Biochemist: The target is a putative pterin-4-alpha-carbinolamine dehydratase from Gammaproteobacteria.

Target sequence: MNMPTLQLTAEQLAQALDTLNKTKGGWSLQDDKLSKQYKFSDFQHAFGFMTICALYCEKVNHHPEWSNVYNRVNVQLTTHDAAGISDKDVALAQQMDDIFTMLAH

Starting minibinder sequence: MSIELTSEFFARLFSEGGIFFISSLEPIDETNENGEPLFKVEFRNKSGRLRMISKATADELLLLWAPFRDVIEEALENQ

This is the structural model for those sequences.
């Protein structure tokens, strides 16, 4: 049995953004979603990043709205059950940043 | 996480029983900076909750997985 997922308050969201942006940066709010673009050296690394992130997404059953063109990956995170940005989105954003750090060479 | 991004790594993702499958691949009326034609490729998992969309050249797709050649040729024949 899972607890309902709740959207972050405005204060919580501001704190989450500050925390996420202290390391790699690039997170912002666009269309009320947590948004970032990643850039890699080539298509293979961009696609590999998405693939590795997808393994985590399957584990936690939470998936981004994302796409790839060439060496770029565009990500937007939201939680439909919460009607907004939740702790799940922040956790996924941090995990994606961690994976990016492991792959960005 | 220590995953090597090799052609073998990517090939396992598309093998029978793999995590992802190609749900569509279409040539599109776009080119990259060098004038090379782009394809739009959509990947999904069985639940359909994972949706990955890439725009890539034939050469880029072939670097991921060599059997993309047959898929690309079929798409160009316009079924």

Structural biologist: All structures and binding effects here are computed rather than measured.

Biochemist: What happens to binding when the binder carries M52->V?

Structural biologist: It likely goes down. Binder M52 reaches from the third strand to target F47, M50 and W66. With valine, the binder cannot be placed reliably, perhaps because the short, branched side chain falls short of that hydrophobic patch. The starting design remains the parent sequence.

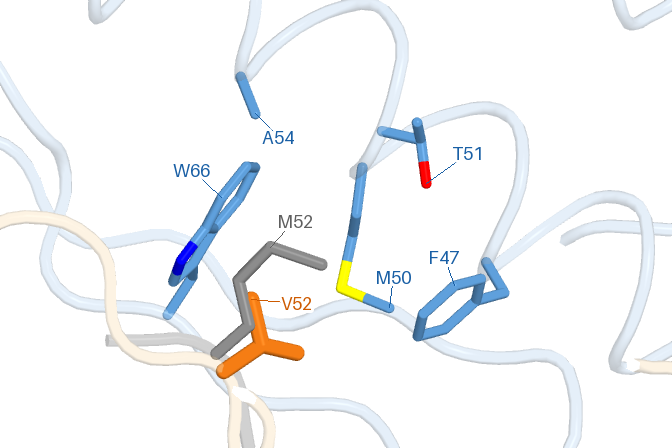
M52->V near target F47, M50 and W66, with the old side chain gray, the new one orange and target residues blue. Dashes in these pictures mark polar contacts in a single prediction; some don't hold up in repeat predictions, and the text doesn't count them.

Biochemist: Does L50->E weaken binding?

Structural biologist: Yes, the predicted loss is large. Binder L50, in a loop, rests against target A54 and H63, and the variant has no dependable binding arrangement. Putting a charge where a nonpolar side chain packs is probably costly.

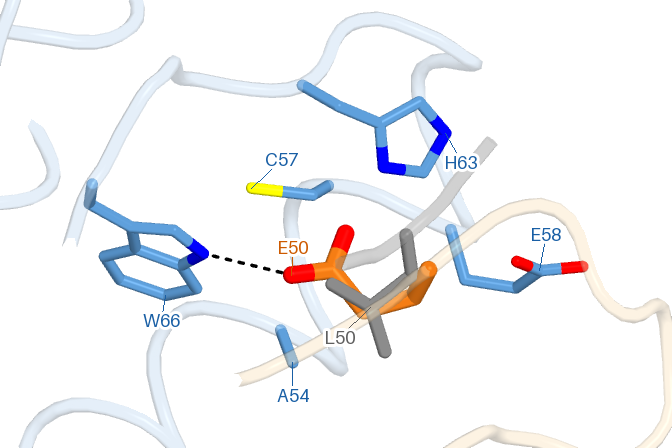
L50->E near target A54, E58, H63 and W66.

Biochemist: Does the R49->K variant outperform the parent sequence at binding?

Structural biologist: No, they are predicted to perform alike, so arginine stays. Binder loop residue R49 hydrogen-bonds to target N61 and touches H63, whereas lysine finds no lasting partner. Binder R51 may compensate by engaging target E58 and H63.

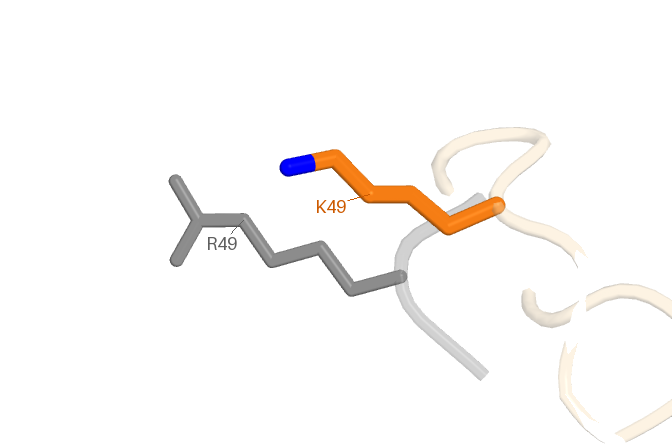
R49->K, with the old binder laid onto the new pose and no target residue close enough to draw.

Biochemist: Explain briefly how E33->F + L50->H changes binding.

Structural biologist: It leaves predicted binding about as is, and neither change is kept. Binder loop position 33 makes no steady contact either way. Histidine at 50 preserves the packing against target A54 and H63, suggesting that leucine is not essential there.

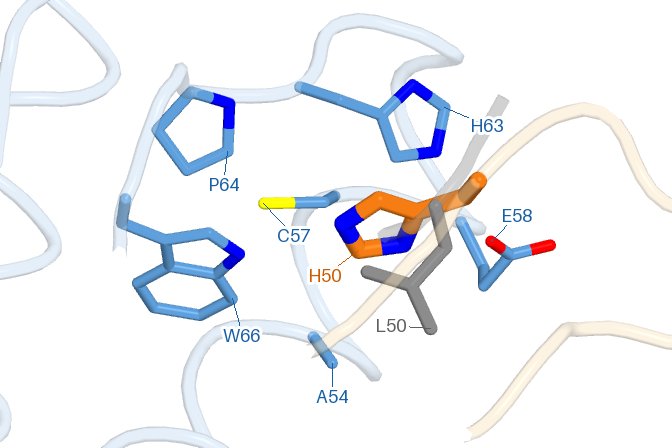
L50->H near target A54, H63 and W66.

Biochemist: Is R49->G + M52->R likely to hurt the interaction?

Structural biologist: Yes, it likely hurts badly, and no credible complex emerges. Glycine removes the side chain that bonds to target N61, while arginine brings a charge to the target's F47, M50 and W66 patch. This pair alone cannot separate their effects.

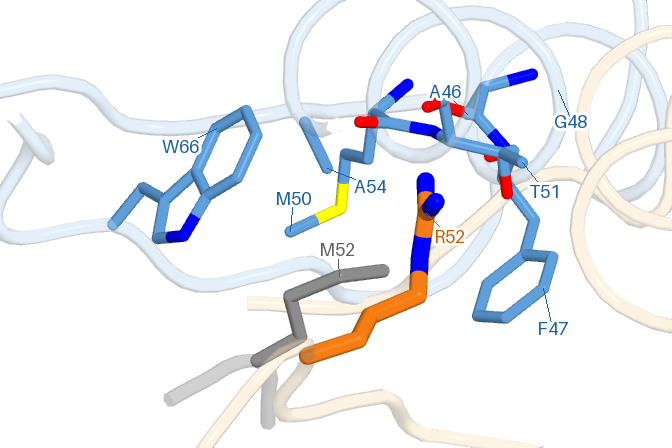
M52->R near target F47, M50 and W66, with the variant laid onto the earlier design's pose.

Biochemist: Does the F9->S variant still hold onto the target as well as before?

Structural biologist: Yes, about as well in the prediction, though it is not adopted. Binder F9, in the first helix, leans on target T51, and serine gives that up. Binder I3 gains a backbone hydrogen bond with target M102, which may offset the loss.

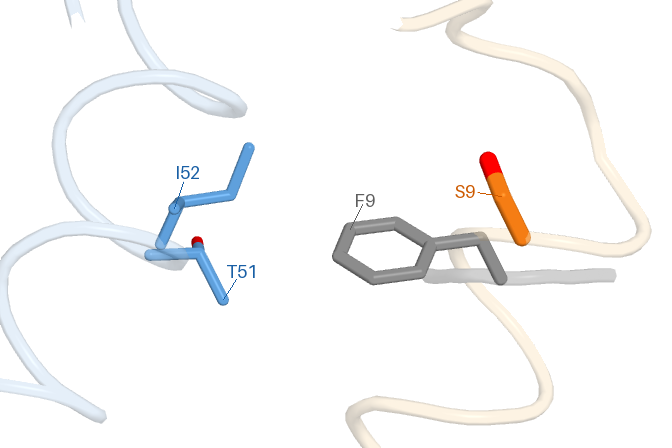
F9->S near target T51 and I52.

Biochemist: What happens to binding with M52->R alone?

Structural biologist: It likely drops sharply, leaving the binder's placement uncertain. This change therefore does harm without glycine at 49. The target's F47, M50 and W66 presumably offer little to compensate for burying a charge.

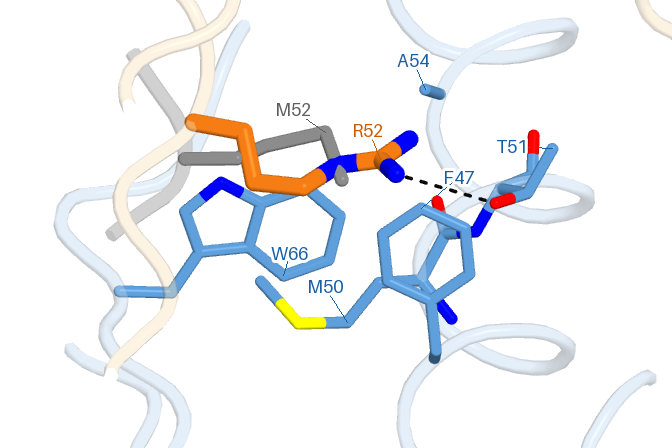
M52->R near target F47, M50 and W66.

Biochemist: Does F10->L weaken binding?

Structural biologist: Yes, it is predicted to. Binder F10, in the first helix, covers target Q44, F47 and G48. Leucine keeps Q44 and G48 but loses F47, so the broad aromatic ring seems to fill this surface better.

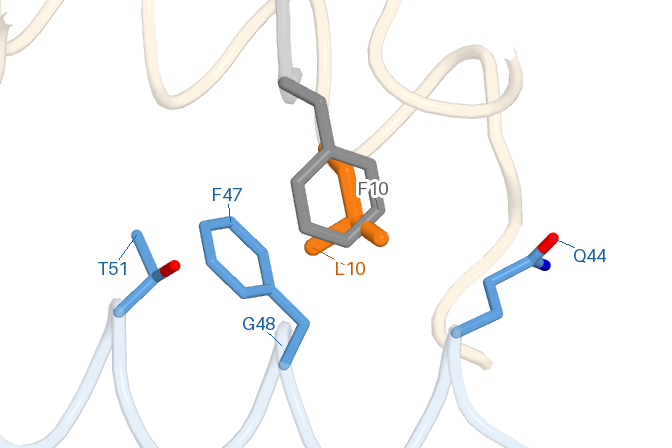
F10->L near target Q44, F47 and G48.

Biochemist: Does the E60->W variant bind better than the parent sequence?

Structural biologist: No, it is expected to do far worse. Binder E60, in the second helix, lies against target F43. Tryptophan might seem a good partner for that ring, but the variant has no convincing docked position. Its bulk may not fit, though the contacts cannot confirm this.

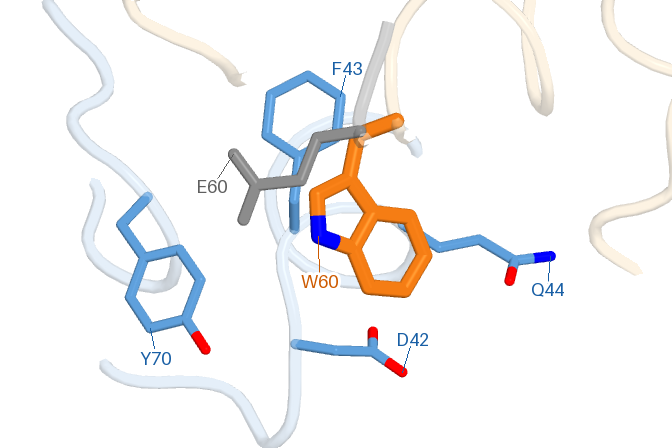
E60->W near target D42, F43, Q44 and Y70.

Biochemist: How does F9->E + M52->F change binding?

Structural biologist: It severely erodes predicted binding, and the complex becomes uncertain. Glutamate puts a charge beside target T51, while a rigid ring replaces the flexible methionine against target F47, M50 and W66. Either or both could be responsible.

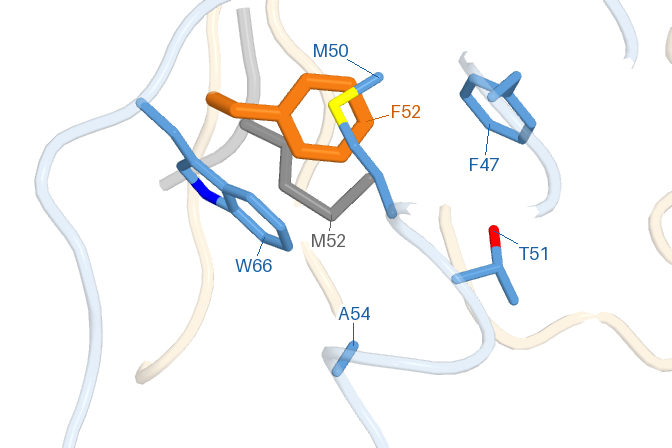
M52->F near target F47, M50 and W66.

Biochemist: Is R49->A likely to hurt the interaction?

Structural biologist: No, it probably stays the same. Alanine drops the contacts with target N61 and H63, and nothing new replaces them, which suggests they contribute little. The parent sequence is still the starting design.

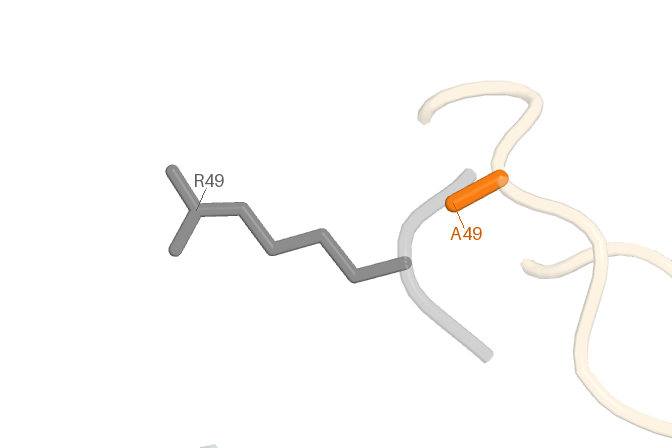
R49->A, with the old binder laid onto the new pose and no target residue close enough to draw.

Biochemist: Does the S54->A variant hold on as well as before?

Structural biologist: No, it likely holds on less well. Binder S54, in the third strand, hydrogen-bonds to target N68 and packs against it. Alanine lacks the hydroxyl and yields no trustworthy placement, so that small polar group may help align the strand.

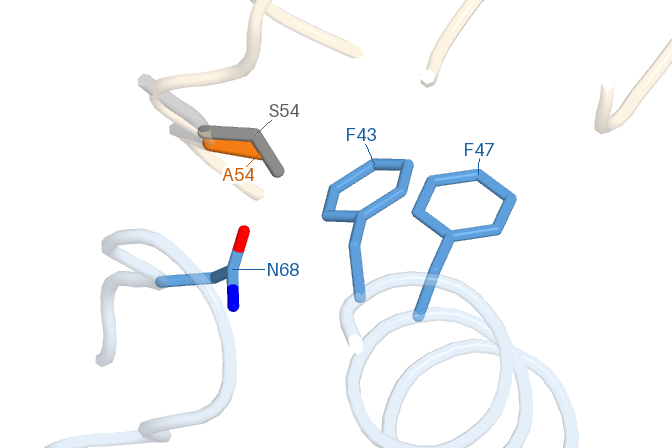
S54->A near target F43, F47 and N68.

Biochemist: What happens to binding in the K55->Y variant?

Structural biologist: It likely goes up a great deal. Binder K55, also in the third strand, pairs its backbone with target N68 and touches V69. Tyrosine keeps both contacts and adds packing on target S67. It generally suits strands, and its ring plausibly covers more of the target's strand. Y55 enters the parent sequence.

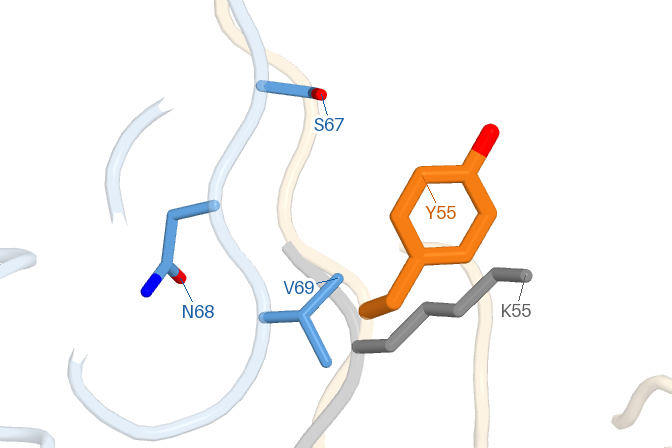
K55->Y near target S67, N68 and V69.

Biochemist: Does R49->G weaken binding in this new parent sequence?

Structural biologist: No, predicted binding looks unaffected, and the change is not kept. Here binder R49 forms a salt bridge with target E58 and contacts N61 and H63. Glycine offers only a backbone hydrogen bond to target H63, so the arginine again seems dispensable.

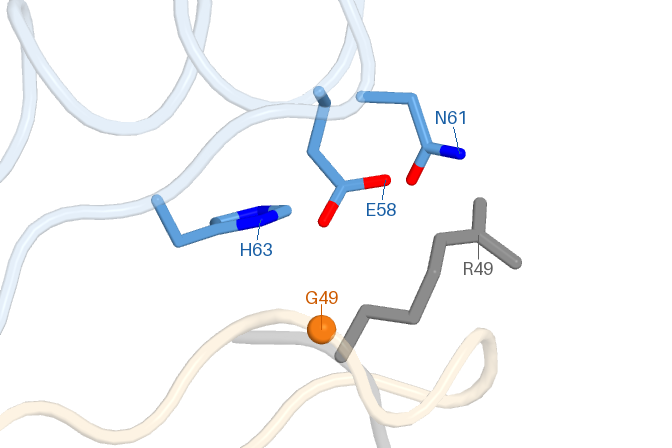
R49->G near target E58, N61 and H63.

Biochemist: Does the L5->Y variant outperform the parent sequence?

Structural biologist: Yes, it is predicted to bind better. Binder L5, in the loop before the first helix, sits against target H45 and G48. Tyrosine extends this to Q44, perhaps because a larger ring with a polar tip suits that partly polar surface. Contacts also shift around target E58. Y5 joins Y55 in the parent sequence.

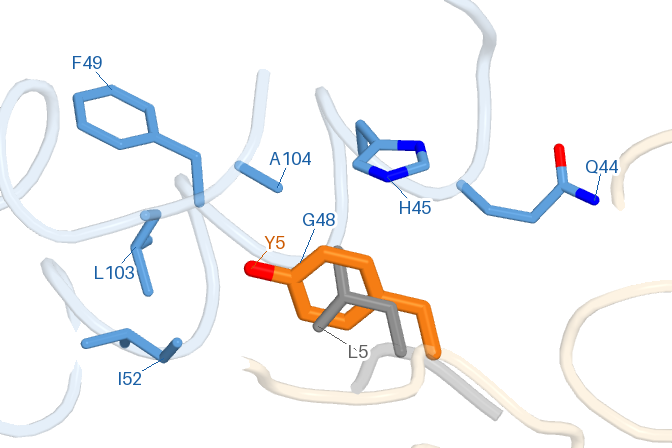
L5->Y near target Q44, H45 and G48.

Biochemist: Explain briefly how F10->L changes binding with both tyrosines present.

Structural biologist: It greatly erodes modelled binding. Binder F10 now touches target F47 and G48, and leucine retains only F47. The lost contact differs from last time, but in both cases leucine covers less of the target helix.

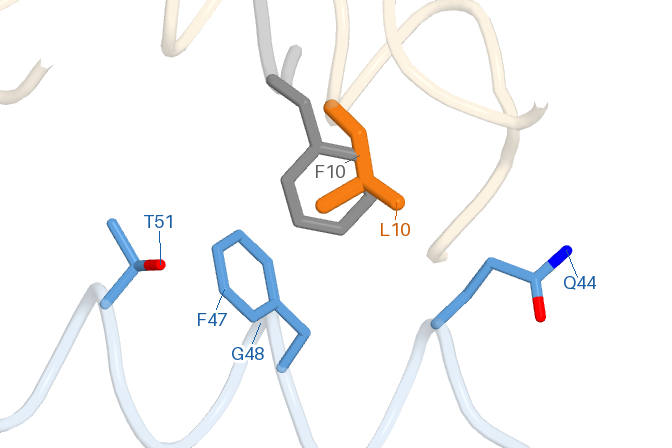
F10->L near target Q44, F47, G48 and T51.

Biochemist: Is Y5->L + F10->L likely to hurt the interaction?

Structural biologist: Yes, it likely hurts a lot. Binder position 5 trades target Q44 for L103, and position 10 keeps target G48 but loses F47. Binder I3 gains backbone hydrogen bonds with target M102 and A104, apparently too little to make up for losing both rings.

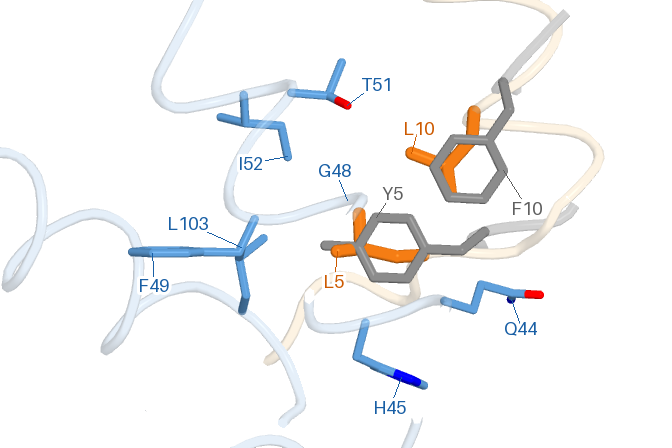
Y5->L + F10->L near target Q44, H45, G48 and L103.

Biochemist: Does the L13->N + R49->S variant still hold onto the target as well as before?

Structural biologist: Yes, and it is predicted to hold far better, so both changes are kept. In the binder's first helix, L13 packs against target T51, which asparagine only grazes. Binder R49 has no stable contact in this parent sequence, and serine just brushes target E58, N61 and H63.

Those faint contacts do not explain the gain. It may be indirect, since binder F9 now reaches target T51, and binder F20 shifts from target E58 onto F47 and T51. Neither change can be credited alone.

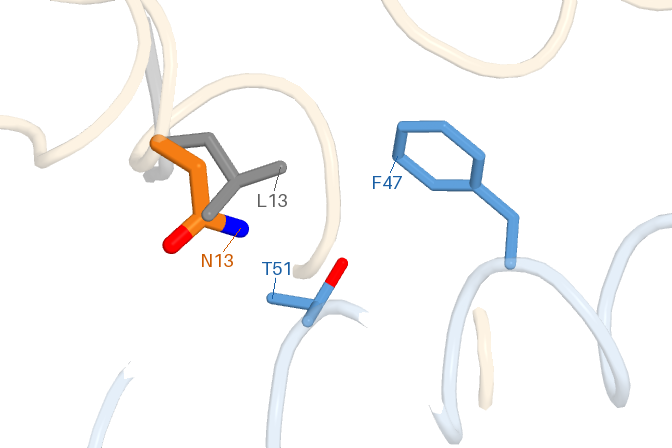
L13->N near target F47 and T51.

Biochemist: What happens to binding with L50->E in this background?

Structural biologist: It likely falls steeply, so leucine stays. Binder L50 rests on target H63 and W66. Glutamate keeps H63, loses W66 and sits close to the negatively charged target E58. Repulsion could contribute both here and in the earlier glutamate variant, and would fit with histidine being tolerated.

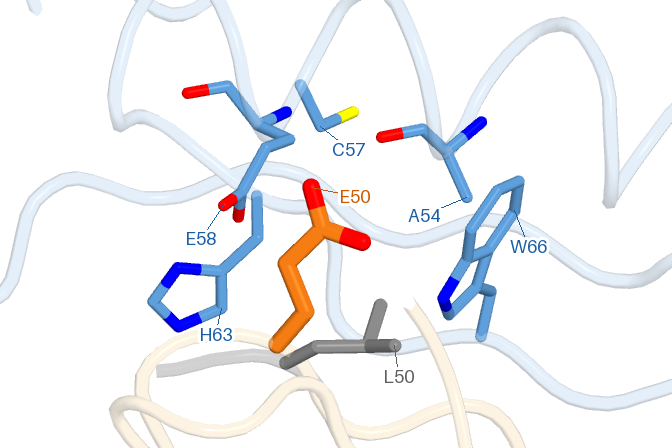
L50->E near target E58, H63 and W66.

Biochemist: Which design comes out best overall?

Structural biologist: The one carrying L5->Y + L13->N + R49->S + K55->Y. It has a confidently modelled interface and is predicted to bind far better than the starting design.

Final sequence: MSIEYTSEFFARNFSEGGIFFISSLEPIDETNENGEPLFKVEFRNKSGSLRMISYATADELLLLWAPFRDVIEEALENQ

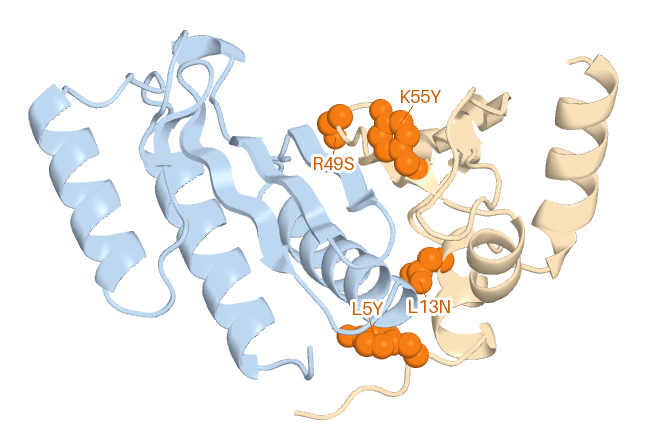
The whole final complex, with the target pale blue, the binder pale orange and the side chains that differ from the start as orange spheres.

Biochemist: What does this target want from a binder?

Structural biologist: The predictions favor a paired strand beside a hydrophobic patch. Binder I53 and Y55 supply backbone hydrogen bonds to the target strand spanning W66 to N68. Along the binder strand, they favor flexible, nonpolar methionine at 52 for target F47, M50 and W66, serine at 54 for target N68, and tyrosine at 55 against target V69.

On the target helix, they favor aromatic rings at binder positions 5 and 10, covering target Q44, H45, F47 and G48, with binder F20, F43 and L64 also packing around target F47. Asparagine at binder 13 and serine at 49 are favored as a pair, although position 49 otherwise tolerates lysine, alanine and glycine.

In the binder, the predictions argue against valine or arginine at 52, leucine at 10, alanine at 54, bulky tryptophan at 60, and a negative charge at 50 beside target E58.